# Shaping a minibinder for a cyanobacterial DUF1320 protein

How can a small helical protein grip a surface that is part acidic, part polar and part oily? This site, on a DUF1320 domain-containing protein from Cyanophyceae, places aspartates and a glutamate around a tryptophan and several small side chains. A binder has to cover the nonpolar parts without leaving charged or polar groups stranded away from water.

Every structure and binding outcome here comes from computation, and nothing has been measured.

Target sequence: MGVYCDSTDMVQLFGWHEMLELSNLADHEAQDIDAAKVEAAIAYAEAEVNSYLGKFYSLAAVANLATVPVVLTNKTADIARYQLDNLRAREDVRQRYEDALKWLAMVAKGLVDLGLPTNEPTAQGGAPDYFASDRVFTQDTLKDY

Starting binder, 63 residues: DEDEKQKERLIKFLIELIAKRFGKDSKELIEKAKKILKELKEKSKTFEEYAKLSIEFFKKLKQ

Co-folded model of the target and the binder:
């Protein structure tokens, strides 16, 4: 079971048929999602997410969150789907993976405020001398200007 | 009928996840979950409706 994403998130985001196909690329007769393959893809995706996230946020505190930010779940899911789709590398799947990595790079630089505990005890790095919220980079808090 | 077959496959998938999450000896929880998931099947017309209800139930169990 993943911390940011689980197999049911994948089914909700991409649909049963998609997940059936992606988890059974070598067996077109399969009737059931291969949960082990999906879980392995999620584990890979979470490891990749953690390599960026941990540069700015406390991973220990993130692991103990009661509510995971939806954007974190969705980006993790996009990476996991790309892992599963590796042999057929559809354009939209590849693009969402690349977008997820771009977003994670901003997170690592402290440019995205997830509302989570950080490793930094004082003023945020990379912020210019204006709005205190200028490092915020979430769906609801992207710069409104 | 196809929707009913697909609902049964989703039940199997969710029960496997529950067993893995809550332990191999959580027989009472698994039987309760099976009962609730089968009852949700009766409350839904389409697989899409069922998937929404059943996954919402699963997510509440994780807490």
């Amino acid at each position: 079971m993943g911390v940011y994403c689980d197999s049911t998130d994948m089914v909700q985001l991409f649909g049963w048929h998609e997940m059936l196909e992606l988890s059974n690329l070598a067996d077109h007769e399969a009737q059931d999602i291969d949960a082990a393959k999906v879980e392995a893809a999620i584990a890979y995706a979470e490891a990749e997410v953690n390599s960026y996230l941990g540069k700015f946020y406390s991973l220990a505190a993130v692991a103990n969150l009661a509510t995971v930010p939806v954007v974190l779940t969705n980006k993790t899911a996009d990476i996991a789907r790309y892992q599963l789709d590796n042999l057929r590398a559809r354009e939209d799947v590849r693009q969402r993976y690349e977008d997820a990595l771009k977003w994670l790079a901003m997170v690592a630089k402290g440019l995205v405020d997830l509302g989570l505990p950080t490793n930094e005890p004082t003023a945020q790095g990379g912020a210019p001398d204006y709005f205190a919220s200028d490092r915020v980079f979430t769906q609801d808090t992207l710069k409104d200007y | 009928d196809e929707d009913e077959k697909q609902k049964e496959r989703l039940i199997k998938f969710l029960i496997e996840l529950i067993a893995k999450r809550f332990g191999k000896d959580s027989k009472e929880l698994i039987e309760k979950a099976k009962k609730i998931l089968k009852e949700l099947k009766e409350k839904s017309k389409t697989f899409e409706e069922y998937a929404k209800l059943s996954i919402e139930f699963f997510k509440k169990l994780k807490q």

In the starting model, binder helix 1 lies against target S7, V11, W16 and the Q31–I33 loop. Helix 3 meets target T8, V11, Q12 and W16, and its lysines pair with target D6 and D9. Each candidate makes changes to the best design so far and is compared with it.

## L10->A

What happens when this helix 1 leucine shrinks to alanine? The change is predicted to impair binding. A10 still touches target W16, but binder R9 loses its contact with that ring. A methyl group probably covers the broad indole less well than leucine does.

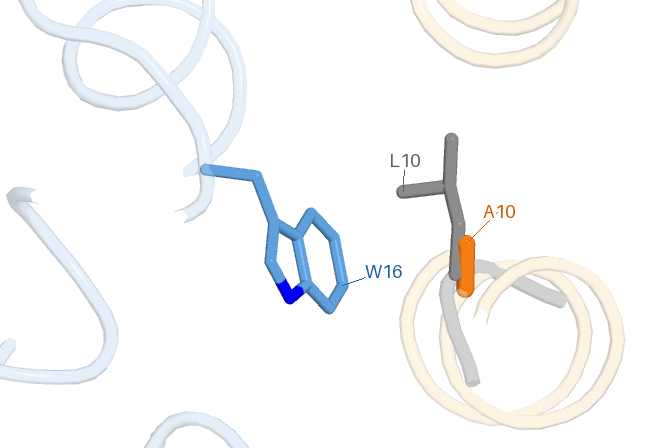
L10->A beside target W16, with the old side chain gray, the new one orange and target residues blue. Only one of the repeated predictions is pictured each time, with dashes for its possible hydrogen bonds; the text goes by what most predictions agree on, which may be fewer bonds.

## E2->Y + Q6->L + R9->S + Y50->F

How does the binder fare with a more hydrophobic, less charged set of side chains? It underperforms in silico, and its placement on the target is uncertain. Binder Q6 and R9 had rested on target W16, with R9 also hydrogen bonding to target Q31, while E2 and Y50 had no stable contacts. Disturbing helix 1 may be the cost, but no single change can be blamed.

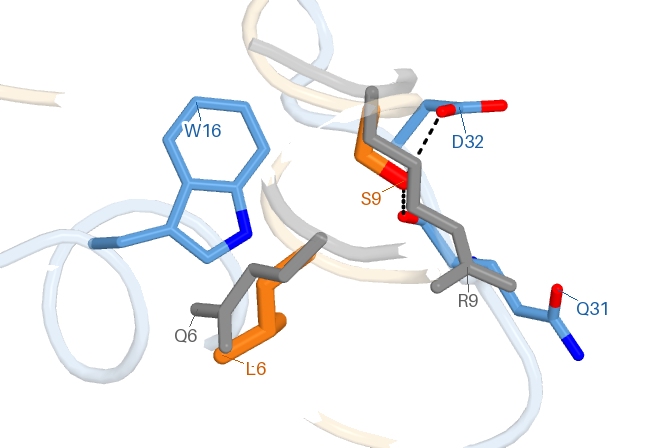
R9->S and Q6->L near target W16, Q31 and D32.

## Q6->H + R9->Q + F13->Y + F47->M

What follows from changing helices 1 and 3 together? The predicted effect is negative, and no reliable binding mode emerges. All the replaced residues had touched target W16, and binder F13 also reached target S7, V11 and I33. Tyrosine's hydroxyl may sit poorly in that largely nonpolar patch, though the other changes could matter as much.

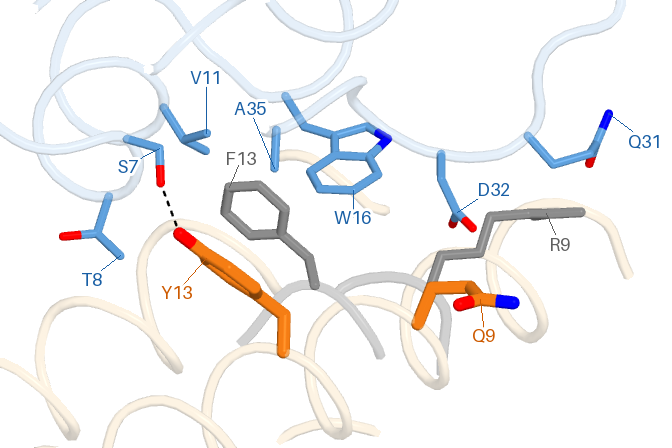
F13->Y and R9->Q among target S7, V11, W16, Q31 and D32.

## A51->Q

What does a longer, polar side chain do here on helix 3? It is predicted to improve binding. Alanine made no lasting contact, whereas Q51 lies against target V11 and hydrogen bonds to the backbone of target V11 and W16. That extra reach appears to outweigh losses elsewhere, including the salt bridge from binder K59 to target D6. Q51 is carried forward.

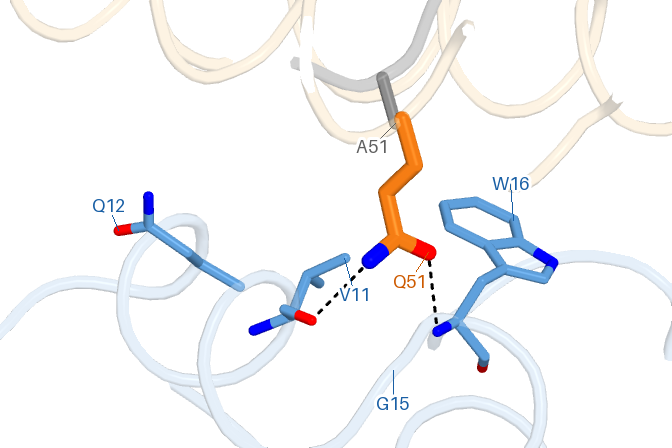
A51->Q with target V11, Q12, G15 and W16.

## I55->S

How does serine compare with isoleucine on helix 3? The predicted effect is strongly negative. Binder I55 had packed against target V11 and Q12, and S55 instead hydrogen bonds to target T8. The binder shifts, making some new contacts but losing others, including K20's salt bridge to target E39. The hydrogen bond seems a poor trade for nonpolar bulk.

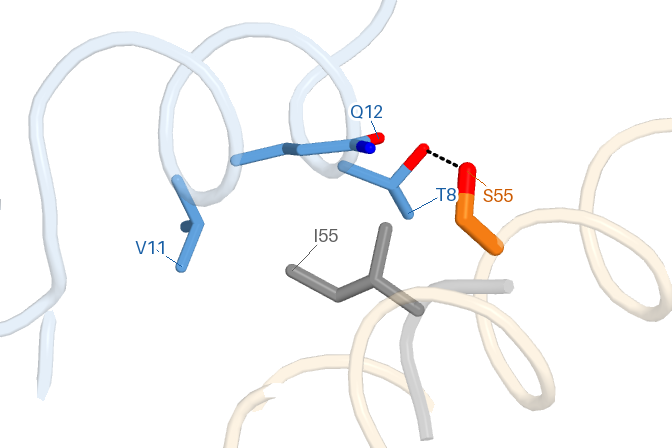
I55->S next to target T8, V11 and Q12.

## F47->W + I55->L

What about a larger ring and a differently branched chain on helix 3? Together they are predicted to impair binding. Binder W47 keeps the contact with target W16, and L55 adds target T8 to V11 and Q12. However, binder Q51 loses its hydrogen bond to the target V11 backbone, so one of the new shapes may unsettle it.

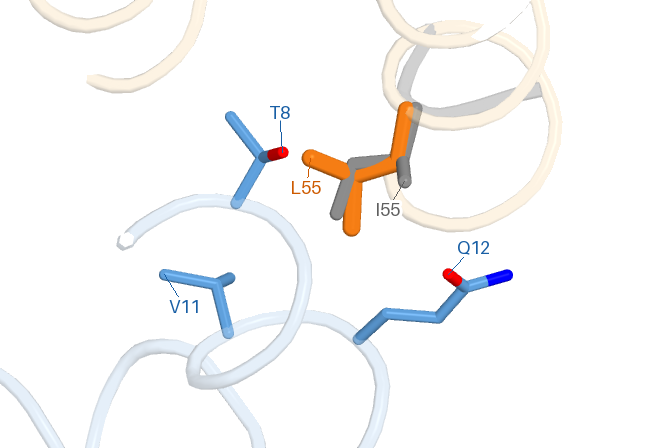
I55->L alongside target T8, V11 and Q12.

## R9->H + F13->E

What do histidine and glutamate bring to helix 1? This candidate underperforms badly in silico, and the model cannot place it with confidence. Binder R9's hydrogen bonds to target Q31 are at stake, and a carboxylate replaces the ring that lay on target V11, W16 and I33. Burying charge there is plausibly costly, though its effect is not isolated.

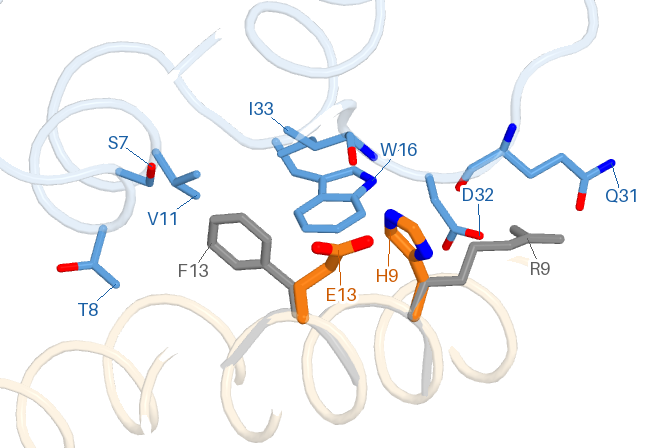
F13->E and R9->H, with the variant overlaid on the earlier design's pose, near target V11, W16, Q31 and I33.

## K5->R + F58->Y

What comes of conservative changes on helices 1 and 3? The pair outperforms the best design so far in silico. Binder R5, like the lysine, makes no steady contact, and Y58 rests on target T8 as phenylalanine did. Elsewhere, binder R9 gains a salt bridge to target D32, while Q6 leaves target W16. The new ion pair may help, but the contacts do not show which change is responsible. Both are kept.

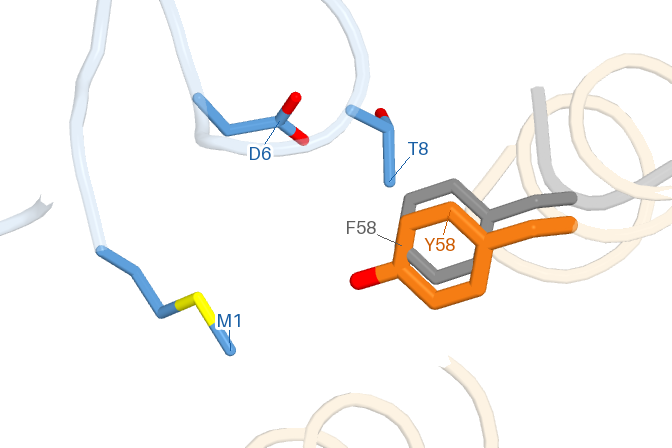
F58->Y near target M1, D6 and T8.

## K12->T + L14->E + Y58->T + K62->W

How does the binder respond to a more negative net charge and a relocated aromatic ring? Predicted binding is greatly impaired, with no trustworthy pose. Binder K12 and K62 had formed salt bridges to target D32 and D6, while Y58 lay on target T8 and L14 grazed it. Trading positive charge for negative probably suits this acidic site poorly, and E14 could also disturb the binder's fold.

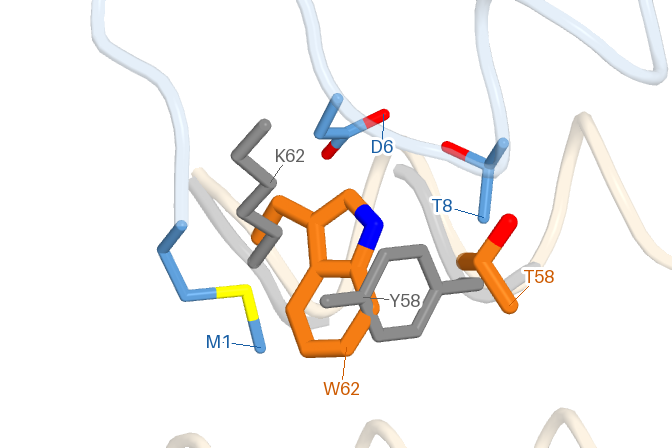
K62->W and Y58->T, with the variant superposed on the earlier design's pose, beside target M1, D6 and T8.

## R9->S + K35->R

What if helix 1 loses an arginine and helix 2 gains one? The predicted effect is large and negative. Binder S9 still touches target W16 and hydrogen bonds to the target Q31 backbone, but a hydrogen bond replaces the salt bridge to target D32. Binder position 35 stays off the interface. The lost ion pair may matter in this setting, although the changes are not separated.

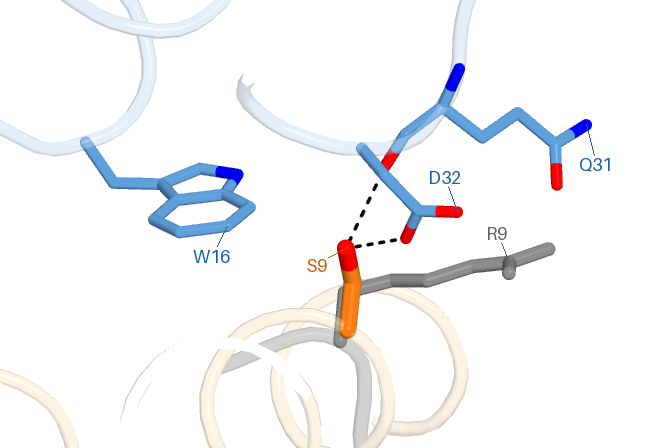
R9->S facing target W16, Q31 and D32.

## R9->S + L10->M + K20->I + S26->N

How does serine at position 9 fare with different companions? This combination is predicted to improve binding, and all its changes are carried forward. Binder S9 again hydrogen bonds to target Q31 and D32, M10 takes over on target W16, and loop residue N26 makes no steady contact. Binder I20 gives up lysine's salt bridge to target E39 and packs against target A35 and A36.

Binder F13 and L17 now reach target A35 too, while Q51 loses its backbone hydrogen bonds and I55 leaves target V11. Broader nonpolar contact along helix 1 may explain the gain, but no change earns the credit alone. Serine's value seems to depend on its surroundings.

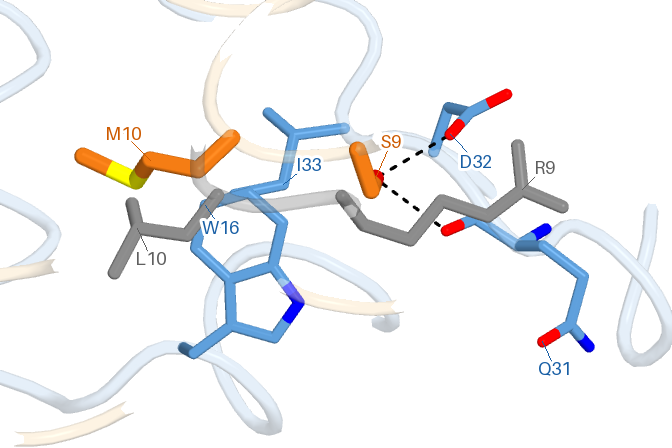
R9->S and L10->M with target W16, Q31, D32 and I33.

## R5->Y + E16->W

What do extra aromatic rings on helix 1 do? The candidate underperforms in silico. Binder R5 had by now come to hydrogen bond with target Q31; Y5 bonds to that residue's backbone and also touches target W16. The new binder tryptophan extends glutamate's contact with target A35 to A36 and E39. Yet binder M10 and F13 lose target W16, and L17 loses target A35, suggesting that bulk at the rim displaces central packing.

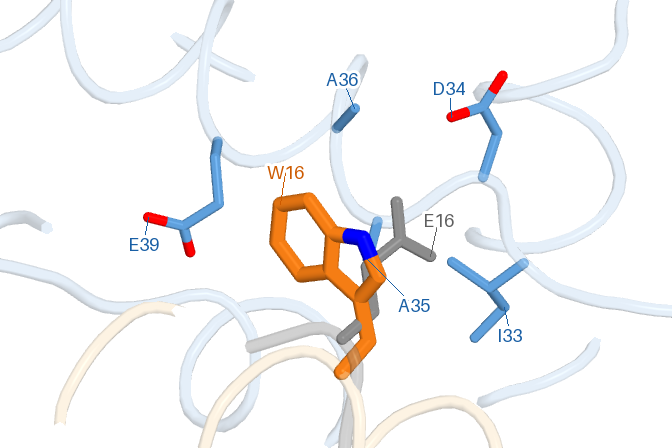
E16->W near target D34, A35, A36 and E39.

## R5->N + M10->F + R21->N + F47->V

What happens when arginines become asparagines and nonpolar residues change size? The predicted effect is negative. Binder F10 reaches target V11 as well as W16, and N21 touches target M1 and hydrogen bonds to E39, where arginine only brushed the target's N-terminus. But binder N5 loses target Q31, V47 loses target W16, and Q51 loses target V11. These losses apparently outweigh the gains.

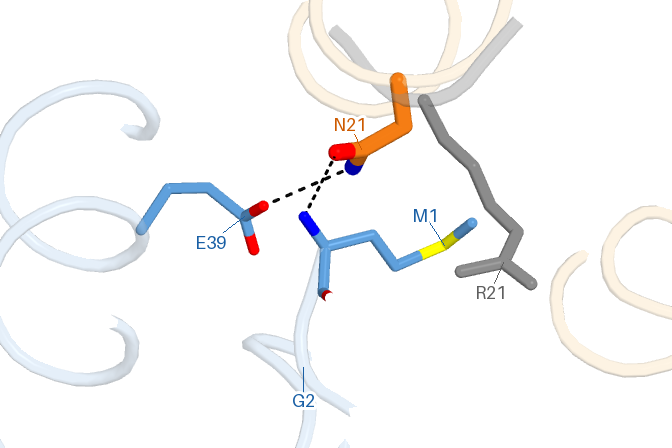
R21->N beside target M1, G2 and E39.

## K62->N

What does a neutral amide do at the end of helix 3? Predicted binding is essentially unchanged, and lysine stays. The salt bridge to target D6 gives way to a glancing contact. This ion pair probably adds little, perhaps because water competes for it and binder K59 already pairs with the same aspartate.

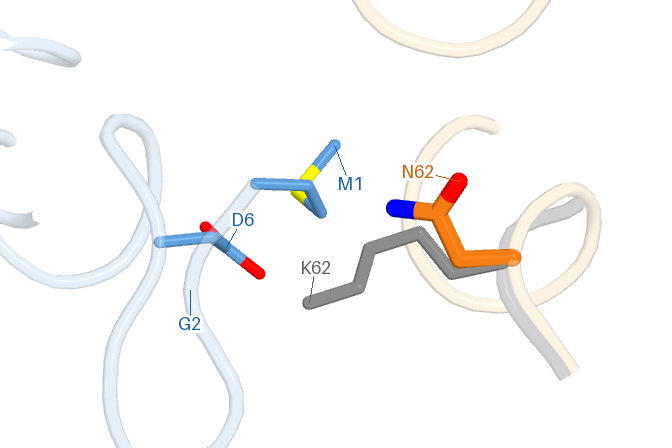
K62->N near target M1, G2 and D6.

## S9->R + M10->L + E16->L + Y58->F

How do the original residues at 9, 10 and 58 perform alongside a new leucine? They are predicted to impair binding severely. Binder R9 touches target W16 but does not replace serine's hydrogen bonds to target Q31 and D32, and R5 loses its own bond to Q31. Binder L16 only skims target A35, while L10 and F58 keep the existing contacts. Weaker attachment to the target loop is a plausible cause.

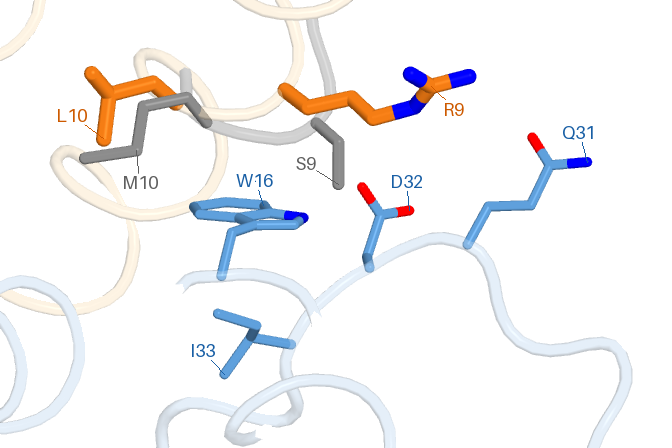
S9->R and M10->L by target W16, Q31, D32 and I33.

## K34->R

What does exchanging one basic residue for another on helix 2 do? The predicted effect is neutral, and the change is not adopted. Neither side chain makes steady contact with the target, and the charge is the same.

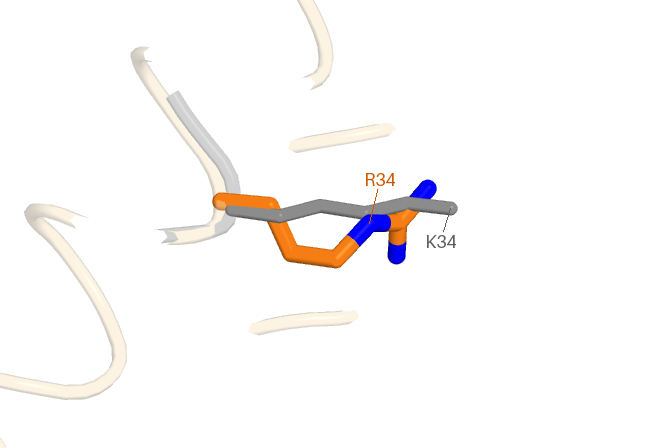
K34->R, with no target residue close enough to be drawn.

## Y58->N

How does a small amide compare with tyrosine on helix 3? It underperforms in silico. Binder N58 hardly reaches target T8, and I20 loses contact with target A36. A ring probably covers the threonine's methyl group better and helps seat the binder.

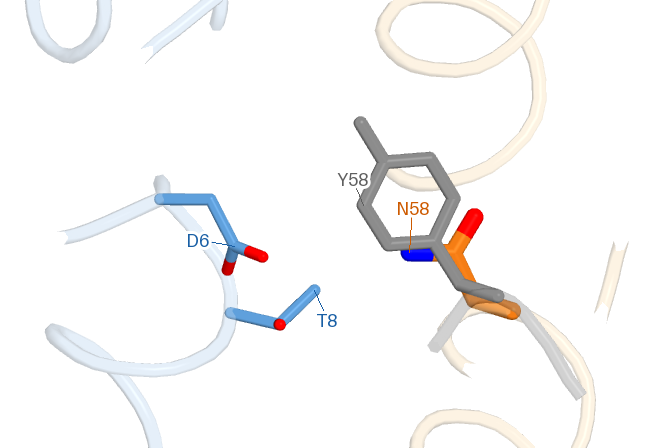
Y58->N next to target D6 and T8.

## M10->T

What does threonine do in methionine's place on helix 1? The predicted effect is sharply negative. Binder T10 still touches target W16, while Q51 loses target V11. As with alanine, a short side chain probably covers the indole poorly, and threonine is also polar and less suited to helices.

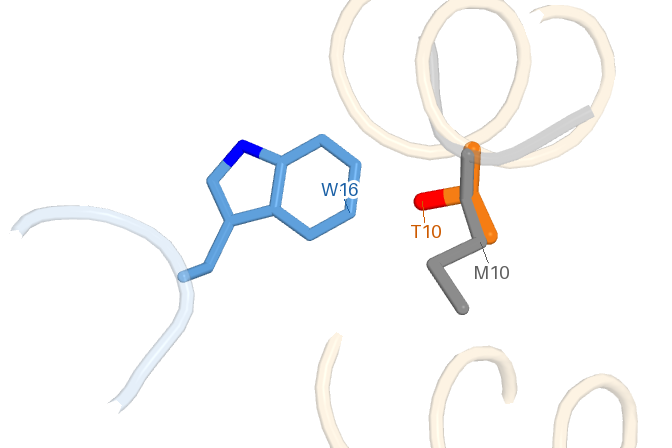
M10->T against target W16.

## F13->V + L14->F + L17->F + K62->M

What follows from moving aromatic bulk along helix 1 and neutralizing position 62? The changes are predicted to impair binding. The binder shifts, and V13 keeps target W16 and I33 and adds D32, but loses S7, V11 and A35. Binder F14 packs on target T8, F17 lacks leucine's contact with target E39, and M62 cannot pair with target D6. The new rings seem not to make up for the one removed.

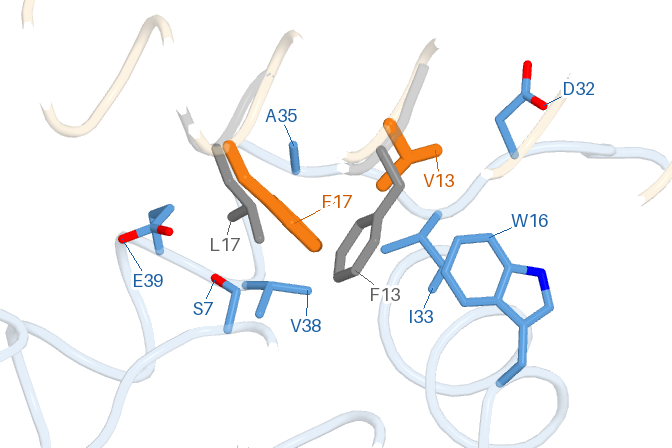
F13->V and L17->F, with the old binder overlaid on the new pose, among target S7, W16, I33, A35 and E39.

## The final design

The best design overall carries K5->R + R9->S + L10->M + K20->I + S26->N + A51->Q + F58->Y. It far outperforms the starting binder in silico, and its interface is predicted with confidence.

Final sequence: DEDERQKESMIKFLIELIAIRFGKDNKELIEKAKKILKELKEKSKTFEEYQKLSIEFYKKLKQ

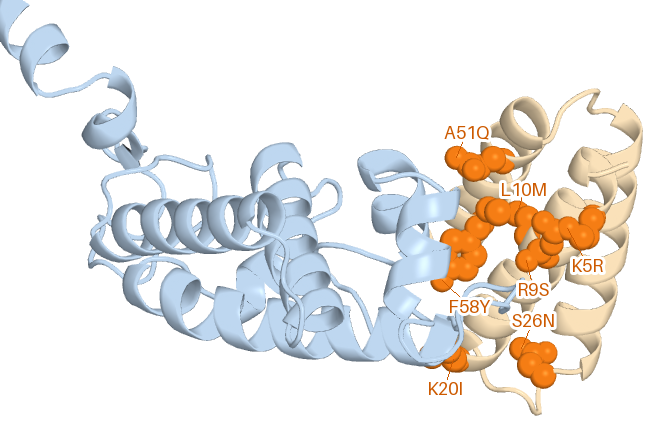
The whole final complex, with the target pale blue, the binder pale orange and side chains that differ from the start as orange spheres.

## What this target wants

The predictions favor a nonpolar center: phenylalanine at binder position 13 across target S7, V11, W16, I33 and A35, with methionine at 10 and phenylalanine at 47 against target W16. Binder L17 and I20 extend this surface over target A35 and A36. On helix 3, they favor glutamine at 51 reaching target V11, isoleucine at 55 against target T8 and Q12, and a ring at 58 on T8. Single changes give the clearest evidence for positions 10, 51, 55 and 58.

Around the rim, the favored design is polar. Binder R5, S9 and K12 hold the target Q31–D32 loop, although S9 is favored only in combination, and K59 pairs with target D6 and D9. The salt bridge from binder K62 appears dispensable.

The predictions argue against short side chains at binder positions 10, 55 and 58. Less certainly, they discourage replacing F13, making the binding face more acidic, or adding rim bulk that pulls the center off target W16.